Side-chain swaps in a nanobody against Cmr5

The target, the bacterial CRISPR type III-B protein Cmr5: MQTKSQKYAALIYRQVVGDQVARMNEKSRVKYGSWALRLPYLVRRAGLQQALAYVHARSTKERSEGEEAGLILLDHLAHVLGFSNREALLQQVRTADLRTYMRLTREALAALEWYRRFAQSVLKVDHTVAMDAGSDIR

The starting nanobody: QVQLQESGGGLVQAGGSLRLSCAASGNDFRNYILGWYRQAPGKEREFVAGIVAIYPVYADSVKGRFTISRDNAKNTVYLQMNSLKPEDTAVYYCAAFDTSDDKLYWGQGTQVTVSS

Co-folded model of the target and the binder:
Amino acid sequence: MQTKSQKYAALIYRQVVGDQVARMNEKSRVKYGSWALRLPYLVRRAGLQQALAYVHARSTKERSEGEEAGLILLDHLAHVLGFSNREALLQQVRTADLRTYMRLTREALAALEWYRRFAQSVLKVDHTVAMDAGSDIR
Amino acid sequence: QVQLQESGGGLVQAGGSLRLSCAASGNDFRNYILGWYRQAPGKEREFVAGIVAIYPVYADSVKGRFTISRDNAKNTVYLQMNSLKPEDTAVYYCAAFDTSDDKLYWGQGTQVTVSS
């Protein structure tokens, strides 16, 4: 018998070892892993809506290579939470009633712990890797 | 700590099959996320297949040809490799992610050589 955490682990492991992440160059992979390390903290400190919006805003800038990594992470999280893509997830988070918002927050945090764990051990990304001088979350 | 021992590598002609085995030490094999990686000469190590609980995961290059399975009673993970191609030639490494300590453990590797 399988738990929800085991289902999340399977889905997220598939993403982290899958072709989309495997084809990333080192810079993009480090950015993906850095977002995976930071996003659960951002959710706990700023809330789900603000955390996802922050990643989205920072990842839509076209000034440096690998910025799309945050968008890929948002799409990955969206799929784990049952949404077709990051846009559907972002829309739901903006419009959800309190009960749905709190459920999504709990589910997102549970999923994000697997992204964090795999980023450290599978992708070999740690907290000391600098992503952006403007980053304020540990 | 997890110790891993691969076996089953060797030389095979293109189109042939091999079965790799990896025996794991430890008390709670069921909690391991198990995988196979490979490294060809001059290339980086790449993911081949993994299994999380009962869910297999495959790299696109091997999907449909390779099958990963686990036997929790024997503390062993298997990679059945069918329809082998020269491009599959590499050292194959067993890997275990132990969910109790969040560490990734590696075996010593076994050579697979596919001749044309």
């Amino acid at each position: 018998m399988q738990t929800k955490s085991q289902k999340y682990a399977a889905l997220i492991y598939r993403q982290v070892v899958g072709d989309q992440v495997a084809r990333m160059n080192e810079k993009s992979r480090v950015k993906y892993g850095s977002w995976a390390l930071r996003l659960p903290y951002l959710v706990r400190r700023a809330g789900l809506q603000q955390a996802l919006a922050y990643v989205h805003a920072r990842s839509t800038k076209e000034r440096s290579e690998g910025e799309e990594a945050g968008l890929i992470l948002l799409d990955h999280l969206a799929h784990v939470l049952g949404f077709s893509n990051r846009e559907a997830l972002l829309q739901q988070v903006r419009t959800a009633d309190l009960r749905t918002y709190m459920r999504l927050t709990r589910e997102a945090l549970a999923a994000l712990e697997w992204y964090r764990r795999f980023a450290q051990s599978v992708l070999k990304v740690d907290h000391t890797v600098a992503m952006d001088a403007g980053s304020d979350i540990r | 700590q997890v110790q891993l021992q691969e076996s089953g590598g060797g030389l095979v002609q293109a189109g042939g099959s091999l079965r790799l085995s990896c025996a794991a030490s430890g008390n709670d094999f069921r909690n391991y996320i198990l995988g196979w990686y490979r490294q060809a000469p001059g290339k980086e190590r790449e993911f081949v297949a993994g299994i999380v609980a009962i869910y297999p995961v495959y790299a696109d290059s091997v999907k449909g040809r390779f099958t990963i399975s686990r036997d929790n009673a024997k503390n062993t993970v298997y990679l059945q490799m069918n329809s082998l191609k020269p491009e599959d030639t590499a050292v194959y490494y067993c890997a275990a992610f132990d969910t109790s300590d969040d560490k990734l453990y590696w075996g010593q590797g076994t050579q697979v050589t596919v001749s044309s």

The site was mostly helical. In the binder's CDR2, Val52 lay against the target's Ala9, Ala10 and Tyr13, Tyr55 touched Ala10 and hydrogen-bonded to Gln2, and Val57 met Arg14. In CDR3, Phe97 rested on the target's Phe118 and Ser121, Thr99 on Trp114, and Asp102 formed a salt bridge with Arg117. Ile33 of CDR1 spanned the target's Tyr13 and Phe118, while framework residues Phe47 and Asp60 lay by Tyr13 and Asp19, respectively.

All structures and binding effects here came from computer prediction, and none was measured. Numbering is sequential along each chain. Every swap was made in the binder, starting from the best design so far, called the parent sequence.

Round one put histidine in place of Val52, tryptophan in place of Tyr55 and aspartate in place of Phe97, and the predicted verdict was severe impairment. The variant could not be placed reliably on the target. Two hydrophobic contacts had been handed to polar residues and a third position made bulkier, so any of the swaps could have been responsible.

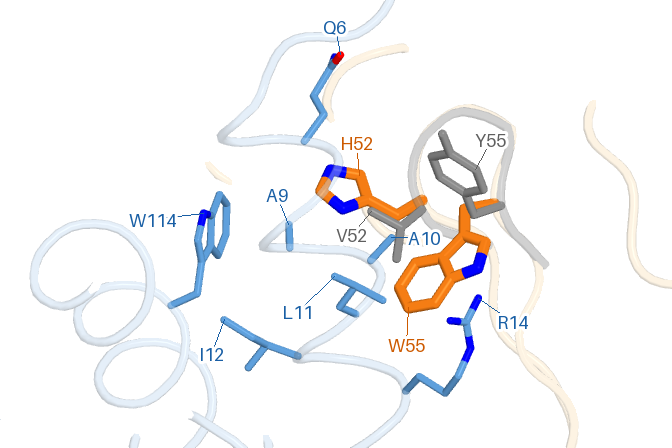
Histidine at 52 and tryptophan at 55, overlaid on the parent's pose near Ala9, Ala10 and Arg14, with old side chains gray, new ones orange and target residues blue. Throughout, dashed lines are the polar contacts of just the one model drawn; only those that persist from model to model count as bonds in the text.

Predicted binding with tryptophan in place of Gly50, phenylalanine in place of Tyr55 and methionine in place of Leu104 was far worse than the parent's. No trustworthy complex emerged. Gly50 had just grazed the target's Tyr13, perhaps leaving too little room for an indole ring, though that swap was not tested alone.

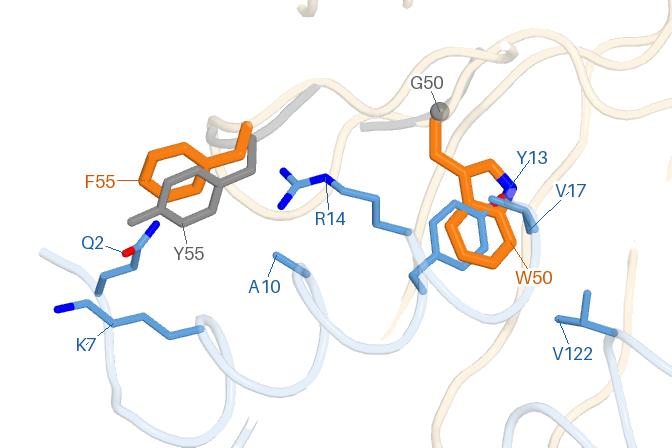
Phenylalanine at 55 and tryptophan at 50, overlaid on the parent's pose near the target's Gln2, Ala10 and Tyr13.

With glutamate in place of Pro56, the binder was expected to rank alongside the parent. Both side chains only brushed the target's Arg14, so the new charge found no salt bridge. The binder's Ile54 picked up a contact with Gln2 on the target, but the swap was not kept.

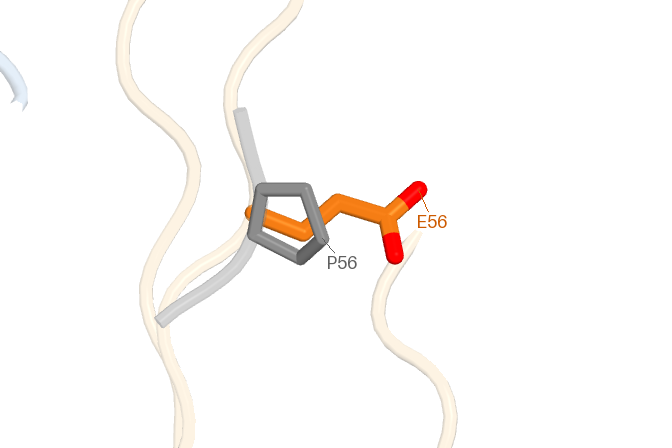
Glutamate in place of Pro56, with no target residue near enough to be drawn.

When arginine went in place of Asp102, modelled binding declined steeply. The aspartate had paired with the target's Arg117, and the variant had no dependable pose. This single swap replaced an attraction with two neighboring positive charges, which makes repulsion a plausible explanation.

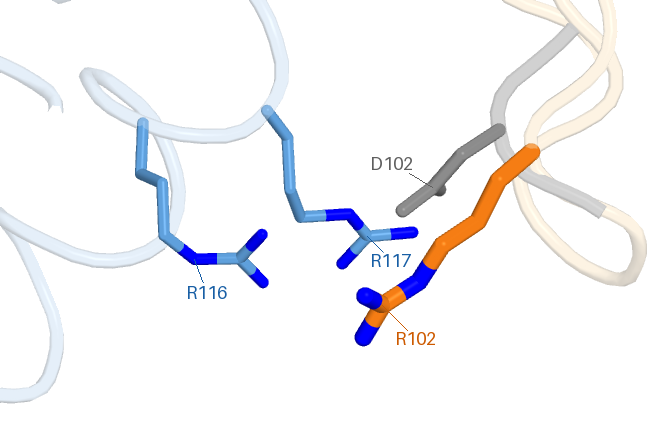
Arginine at 102, overlaid on the parent's pose beside the target's Arg116 and Arg117.

For isoleucine in place of Ala53, leucine in place of Tyr55 and serine in place of Phe97, the computed verdict was heavy impairment. The binder's position was left uncertain. Leucine could not offer tyrosine's hydrogen bond to the target's Gln2, and serine had little surface with which to cover Phe118, but their effects could not be separated.

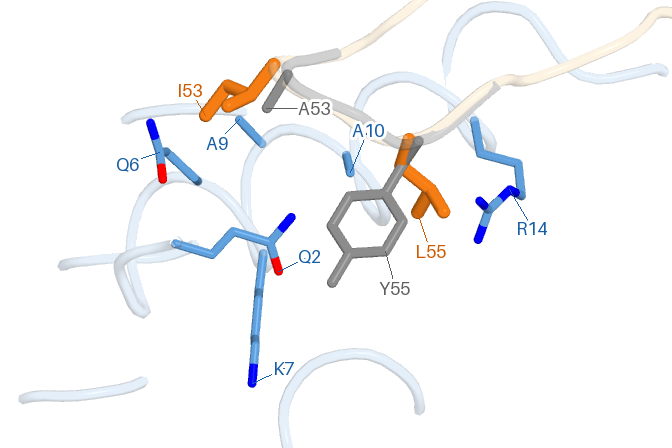
Leucine at 55 and isoleucine at 53, overlaid on the parent's pose near the target's Gln2, Gln6 and Ala10.

After a round with methionine in place of Phe97, asparagine in place of Asp102 and lysine in place of Leu104, predicted binding was worse than the parent's. Met97 still covered the target's Phe118 and Ser121 and reached Val122. Asn102 exchanged the Arg117 salt bridge for a hydrogen bond to Gln120, while Lys104 stayed peripheral. The new contacts apparently did not repay the loss of the ring or the charge pair.

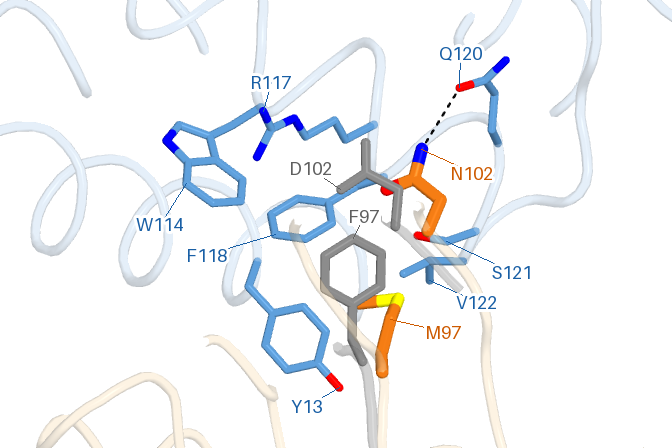
Methionine at 97 and asparagine at 102 among the target's Arg117, Phe118, Gln120 and Ser121.

With glycine in place of Ala53, tryptophan in place of Phe97 and glutamate in place of Asp102, the binder likely ranked below the parent. The new contacts looked attractive: Trp97 lay against the target's Trp114, Arg117 and Phe118 and hydrogen-bonded to Ser121, and Glu102 paired with both Arg116 and Arg117. Gly53 lost a faint contact and the binder's Thr99 lost its backbone hydrogen bond to Arg117, but the contacts did not clearly explain the drop.

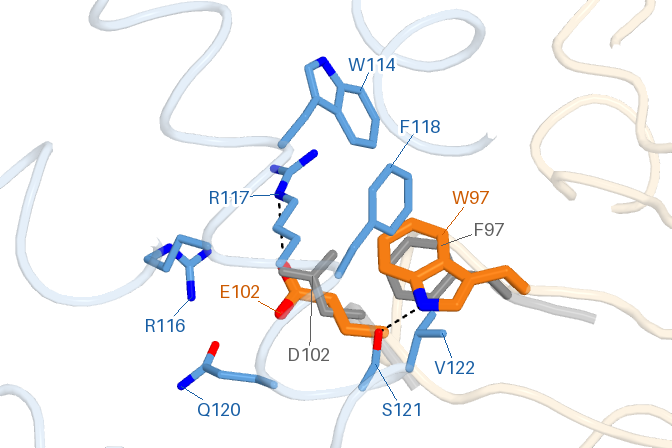
Tryptophan at 97 and glutamate at 102 with the target's Trp114, Arg116, Arg117 and Phe118.

When the parent took leucine in place of Ile33, alanine in place of Gly50 and arginine in place of Tyr55, computed binding declined. Packing around the target's Tyr13 was rearranged, with the binder's Ala50 and Tyr37 gaining contact as Leu33 and Val52 lost it. Arg55 lay along the target's Gln2, Lys7 and Ala10 without the old hydrogen bond. Either the repacking or a positive charge beside Lys7 might have been costly.

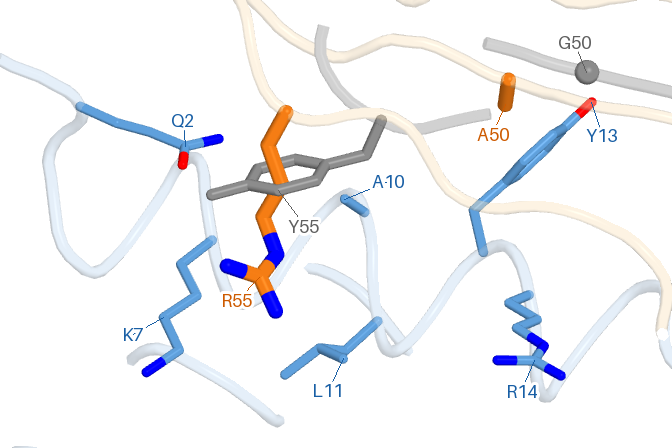
Arginine at 55 and alanine at 50 near the target's Gln2, Lys7, Ala10 and Tyr13.

The prediction for isoleucine in place of Val57, leucine in place of Phe97 and threonine in place of Asp102 was probable impairment. Ile57 added the target's Tyr13 to its Arg14 contact, and Leu97 kept Phe118 and Ser121. Thr102, however, left Arg117 for Gln120. If the decline was real, giving up Arg117 could have contributed, as could the smaller side chain at 97.

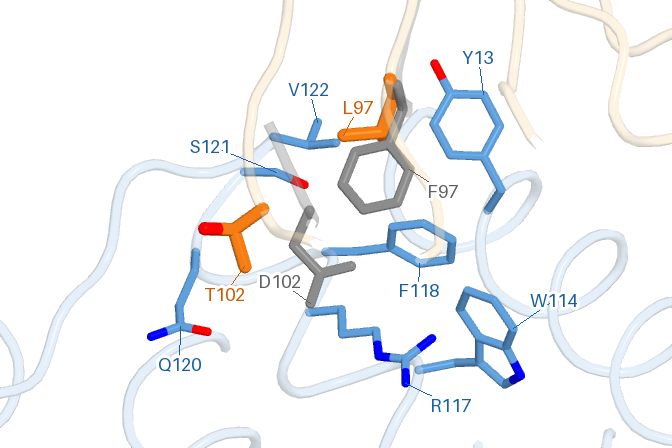
Leucine at 97 and threonine at 102 near the target's Arg117, Phe118, Gln120 and Ser121.

Modelled binding with glutamine in place of Ile33, histidine in place of Tyr55 and isoleucine in place of Thr99 fell far short of the parent's. No convincing pose remained to inspect. Ile33 had sat between the target's Tyr13 and Phe118, where a polar amide would seem a poor substitute, although the other swaps may have mattered too.

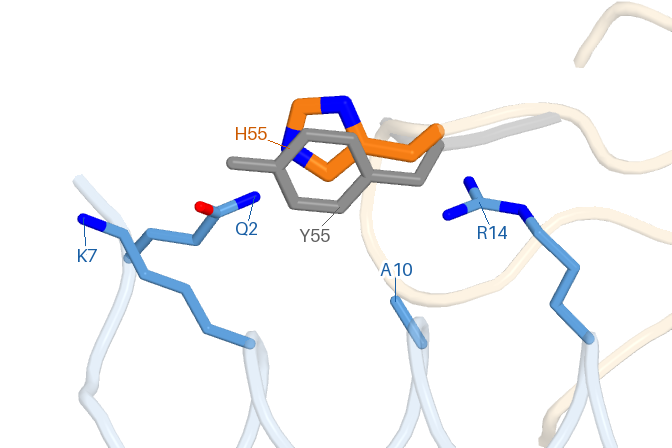
Histidine at 55, overlaid on the parent's pose near the target's Gln2, Lys7 and Ala10.

Carrying alanine in place of Val52, aspartate in place of Pro56 and glutamate in place of Phe97, the binder was predicted to rank far below the parent. Its placement was unreliable. An acid at 56 had been tolerated earlier, so suspicion fell more on shrinking Val52 and on putting a carboxylate against the target's Phe118.

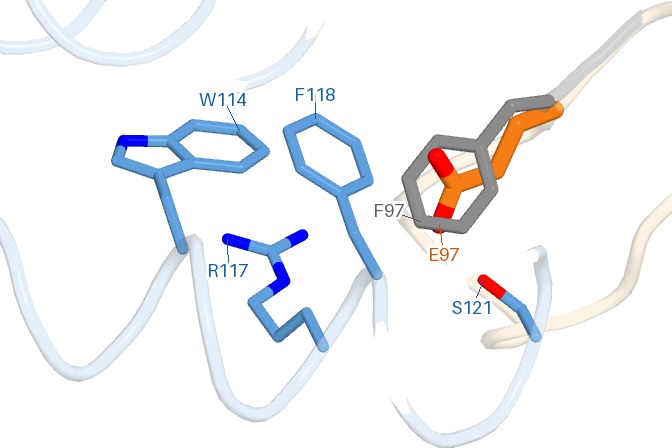
Glutamate at 97, overlaid on the parent's pose near the target's Trp114, Arg117, Phe118 and Ser121.

With lysine introduced in place of Tyr55, valine in place of Phe97 and serine in place of Asp102, expected binding dropped sharply. The model found no settled arrangement. The parent's contacts with the target's Gln2, Phe118 and Arg117 had all been altered together, leaving no single culprit.

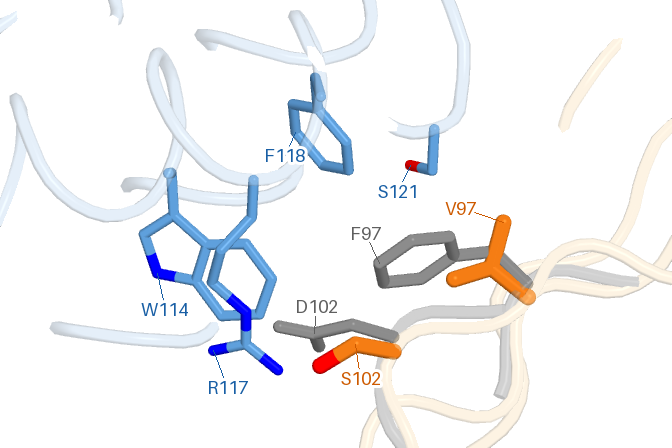
Serine at 102 and valine at 97, overlaid on the parent's pose near the target's Arg117 and Phe118.

For lysine in place of Ile54, asparagine in place of Tyr55 and tyrosine in place of Asp102, the predicted verdict was improvement, and this became the parent sequence. Lys54 had no lasting contact, and Asn55 gave up the target's Gln2 and Ala10 to skim Arg14. Tyr102 traded the salt bridge for packing against Trp114 and Arg117, a natural setting for a ring that can lie against both an indole and a guanidinium group. The binder's Pro56 and Asp60 gained backbone hydrogen bonds to Arg14 and Asp19, respectively, and Val57 reached Tyr13, while Thr99 lost its bond to Arg117. Credit could not yet go to one swap, but the original salt bridge and Tyr55 had both proved dispensable.

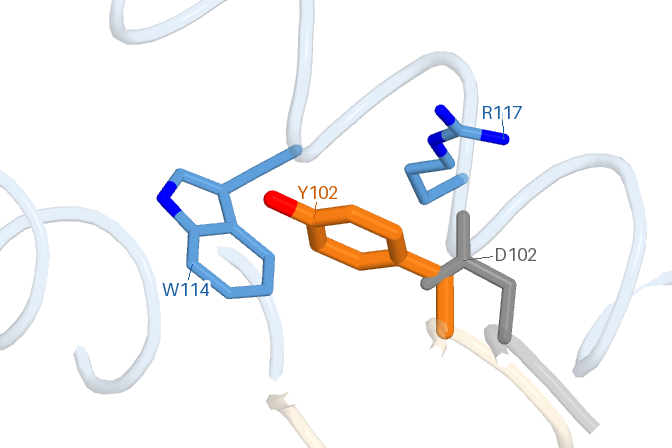
Tyrosine in place of Asp102 beside the target's Trp114 and Arg117.

Computed binding after proline went in place of Val52 was much worse than the new parent's. The pose shifted, and Pro52 met the target's Arg14 instead of Ala10 and Tyr13. The binder also lost its Ile33 contact with Phe118, its Val57 contact with Tyr13 and its Pro56 hydrogen bond. Valine's fit presumably helped seat the whole interface, and proline may have distorted the loop as well.

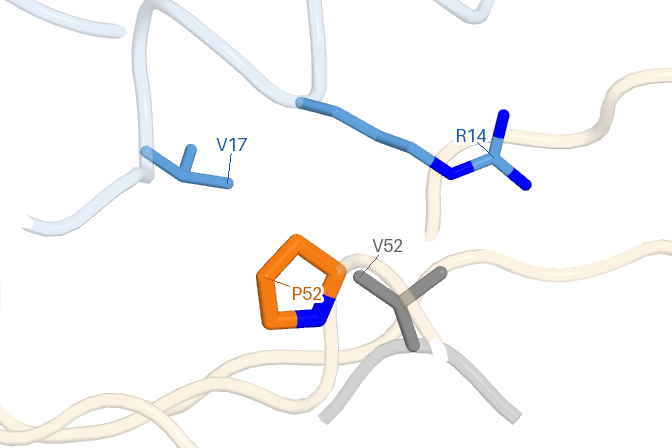
Proline in place of Val52 near the target's Arg14 and Val17, with the old binder overlaid on the new pose.

With aspartate in place of Pro56, tyrosine in place of Ala59 and tyrosine in place of Phe97, the binder likely ranked far below the parent. Asp56 lost the backbone hydrogen bond to the target's Arg14. Tyr97 kept Phe118 and Ser121 but not Trp114, which Phe97 had reached in this parent. Tyr59 settled against the target's Asp19, whose salt bridge with the binder's Lys63 disappeared. A new bridge from the binder's Glu44 to Arg29 evidently did not compensate.

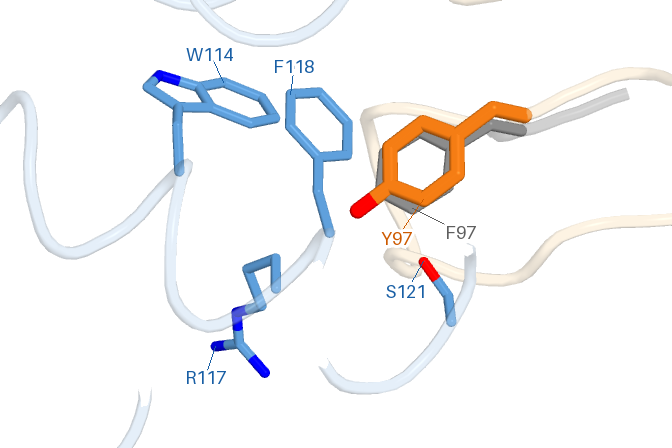
Tyrosine in place of Phe97 near the target's Trp114, Arg117, Phe118 and Ser121.

When methionine went in place of Thr99, predicted binding improved, and the variant became the parent sequence. Both residues touched the target's Trp114, so no new partner explained the gain. Methionine's longer, flexible, nonpolar side chain may simply have fitted the indole face better.

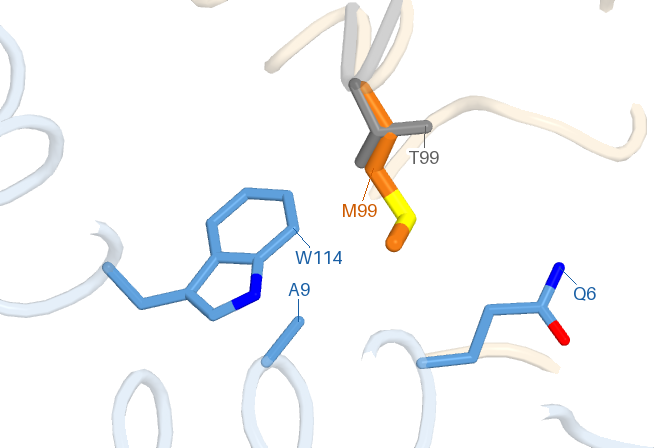
Methionine in place of Thr99 near the target's Gln6, Ala9 and Trp114.

For glutamate in place of Tyr102, the modelled verdict was strong impairment. Glu102 restored a salt bridge with the target's Arg117 but lost Trp114. This isolated swap suggested that, in this parent, aromatic packing was worth much more than the charge pair, and that tyrosine had contributed to the earlier gain.

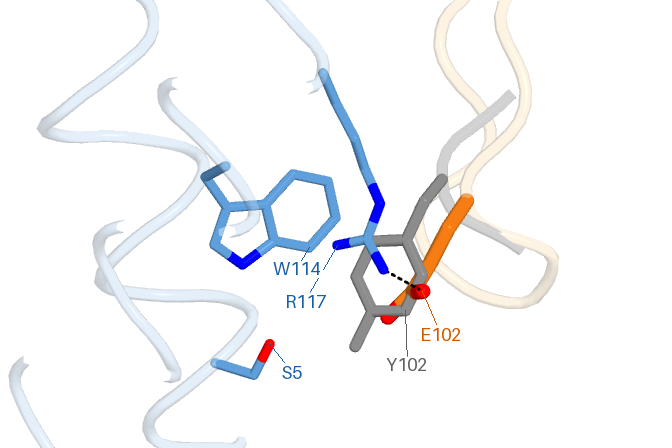
Glutamate in place of Tyr102 near the target's Trp114 and Arg117, with the old binder overlaid on the new pose.

The best design overall carried Lys54, Asn55, Met99 and Tyr102. It had a confidently modelled interface and was predicted to bind far better than the starting nanobody.

Its sequence: QVQLQESGGGLVQAGGSLRLSCAASGNDFRNYILGWYRQAPGKEREFVAGIVAKNPVYADSVKGRFTISRDNAKNTVYLQMNSLKPEDTAVYYCAAFDMSDYKLYWGQGTQVTVSS

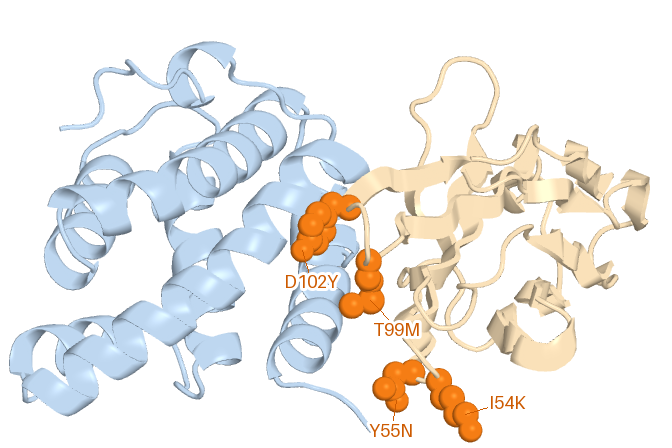
The final complex, with the target pale blue, the binder pale orange and side chains that differ from the start as orange spheres.

For this target, the predictions favored covering Tyr13, Trp114 and Phe118 with well-fitted hydrophobic side chains. The clearest evidence came from single swaps in the binder: methionine at 99 against Trp114, tyrosine at 102 against Trp114 and Arg117, and valine at 52 against Ala10 and Tyr13. The binder's Ile33, Phe47, Val57 and Phe97 completed that surface, with Leu104 on the target's Ser121 and Asp60 making a backbone hydrogen bond to Asp19. Every variant that replaced Phe97 ranked lower, or probably so, although each carried other swaps too. Binder positions 54 and 55 could be polar and make little contact.

The predictions disfavored arginine at binder position 102, proline at 52 and trading the ring at 102 for a salt bridge. More tentatively, they argued against polar residues at 33 or 97, bulk at 50, and replacing Pro56 once its backbone had engaged the target's Arg14.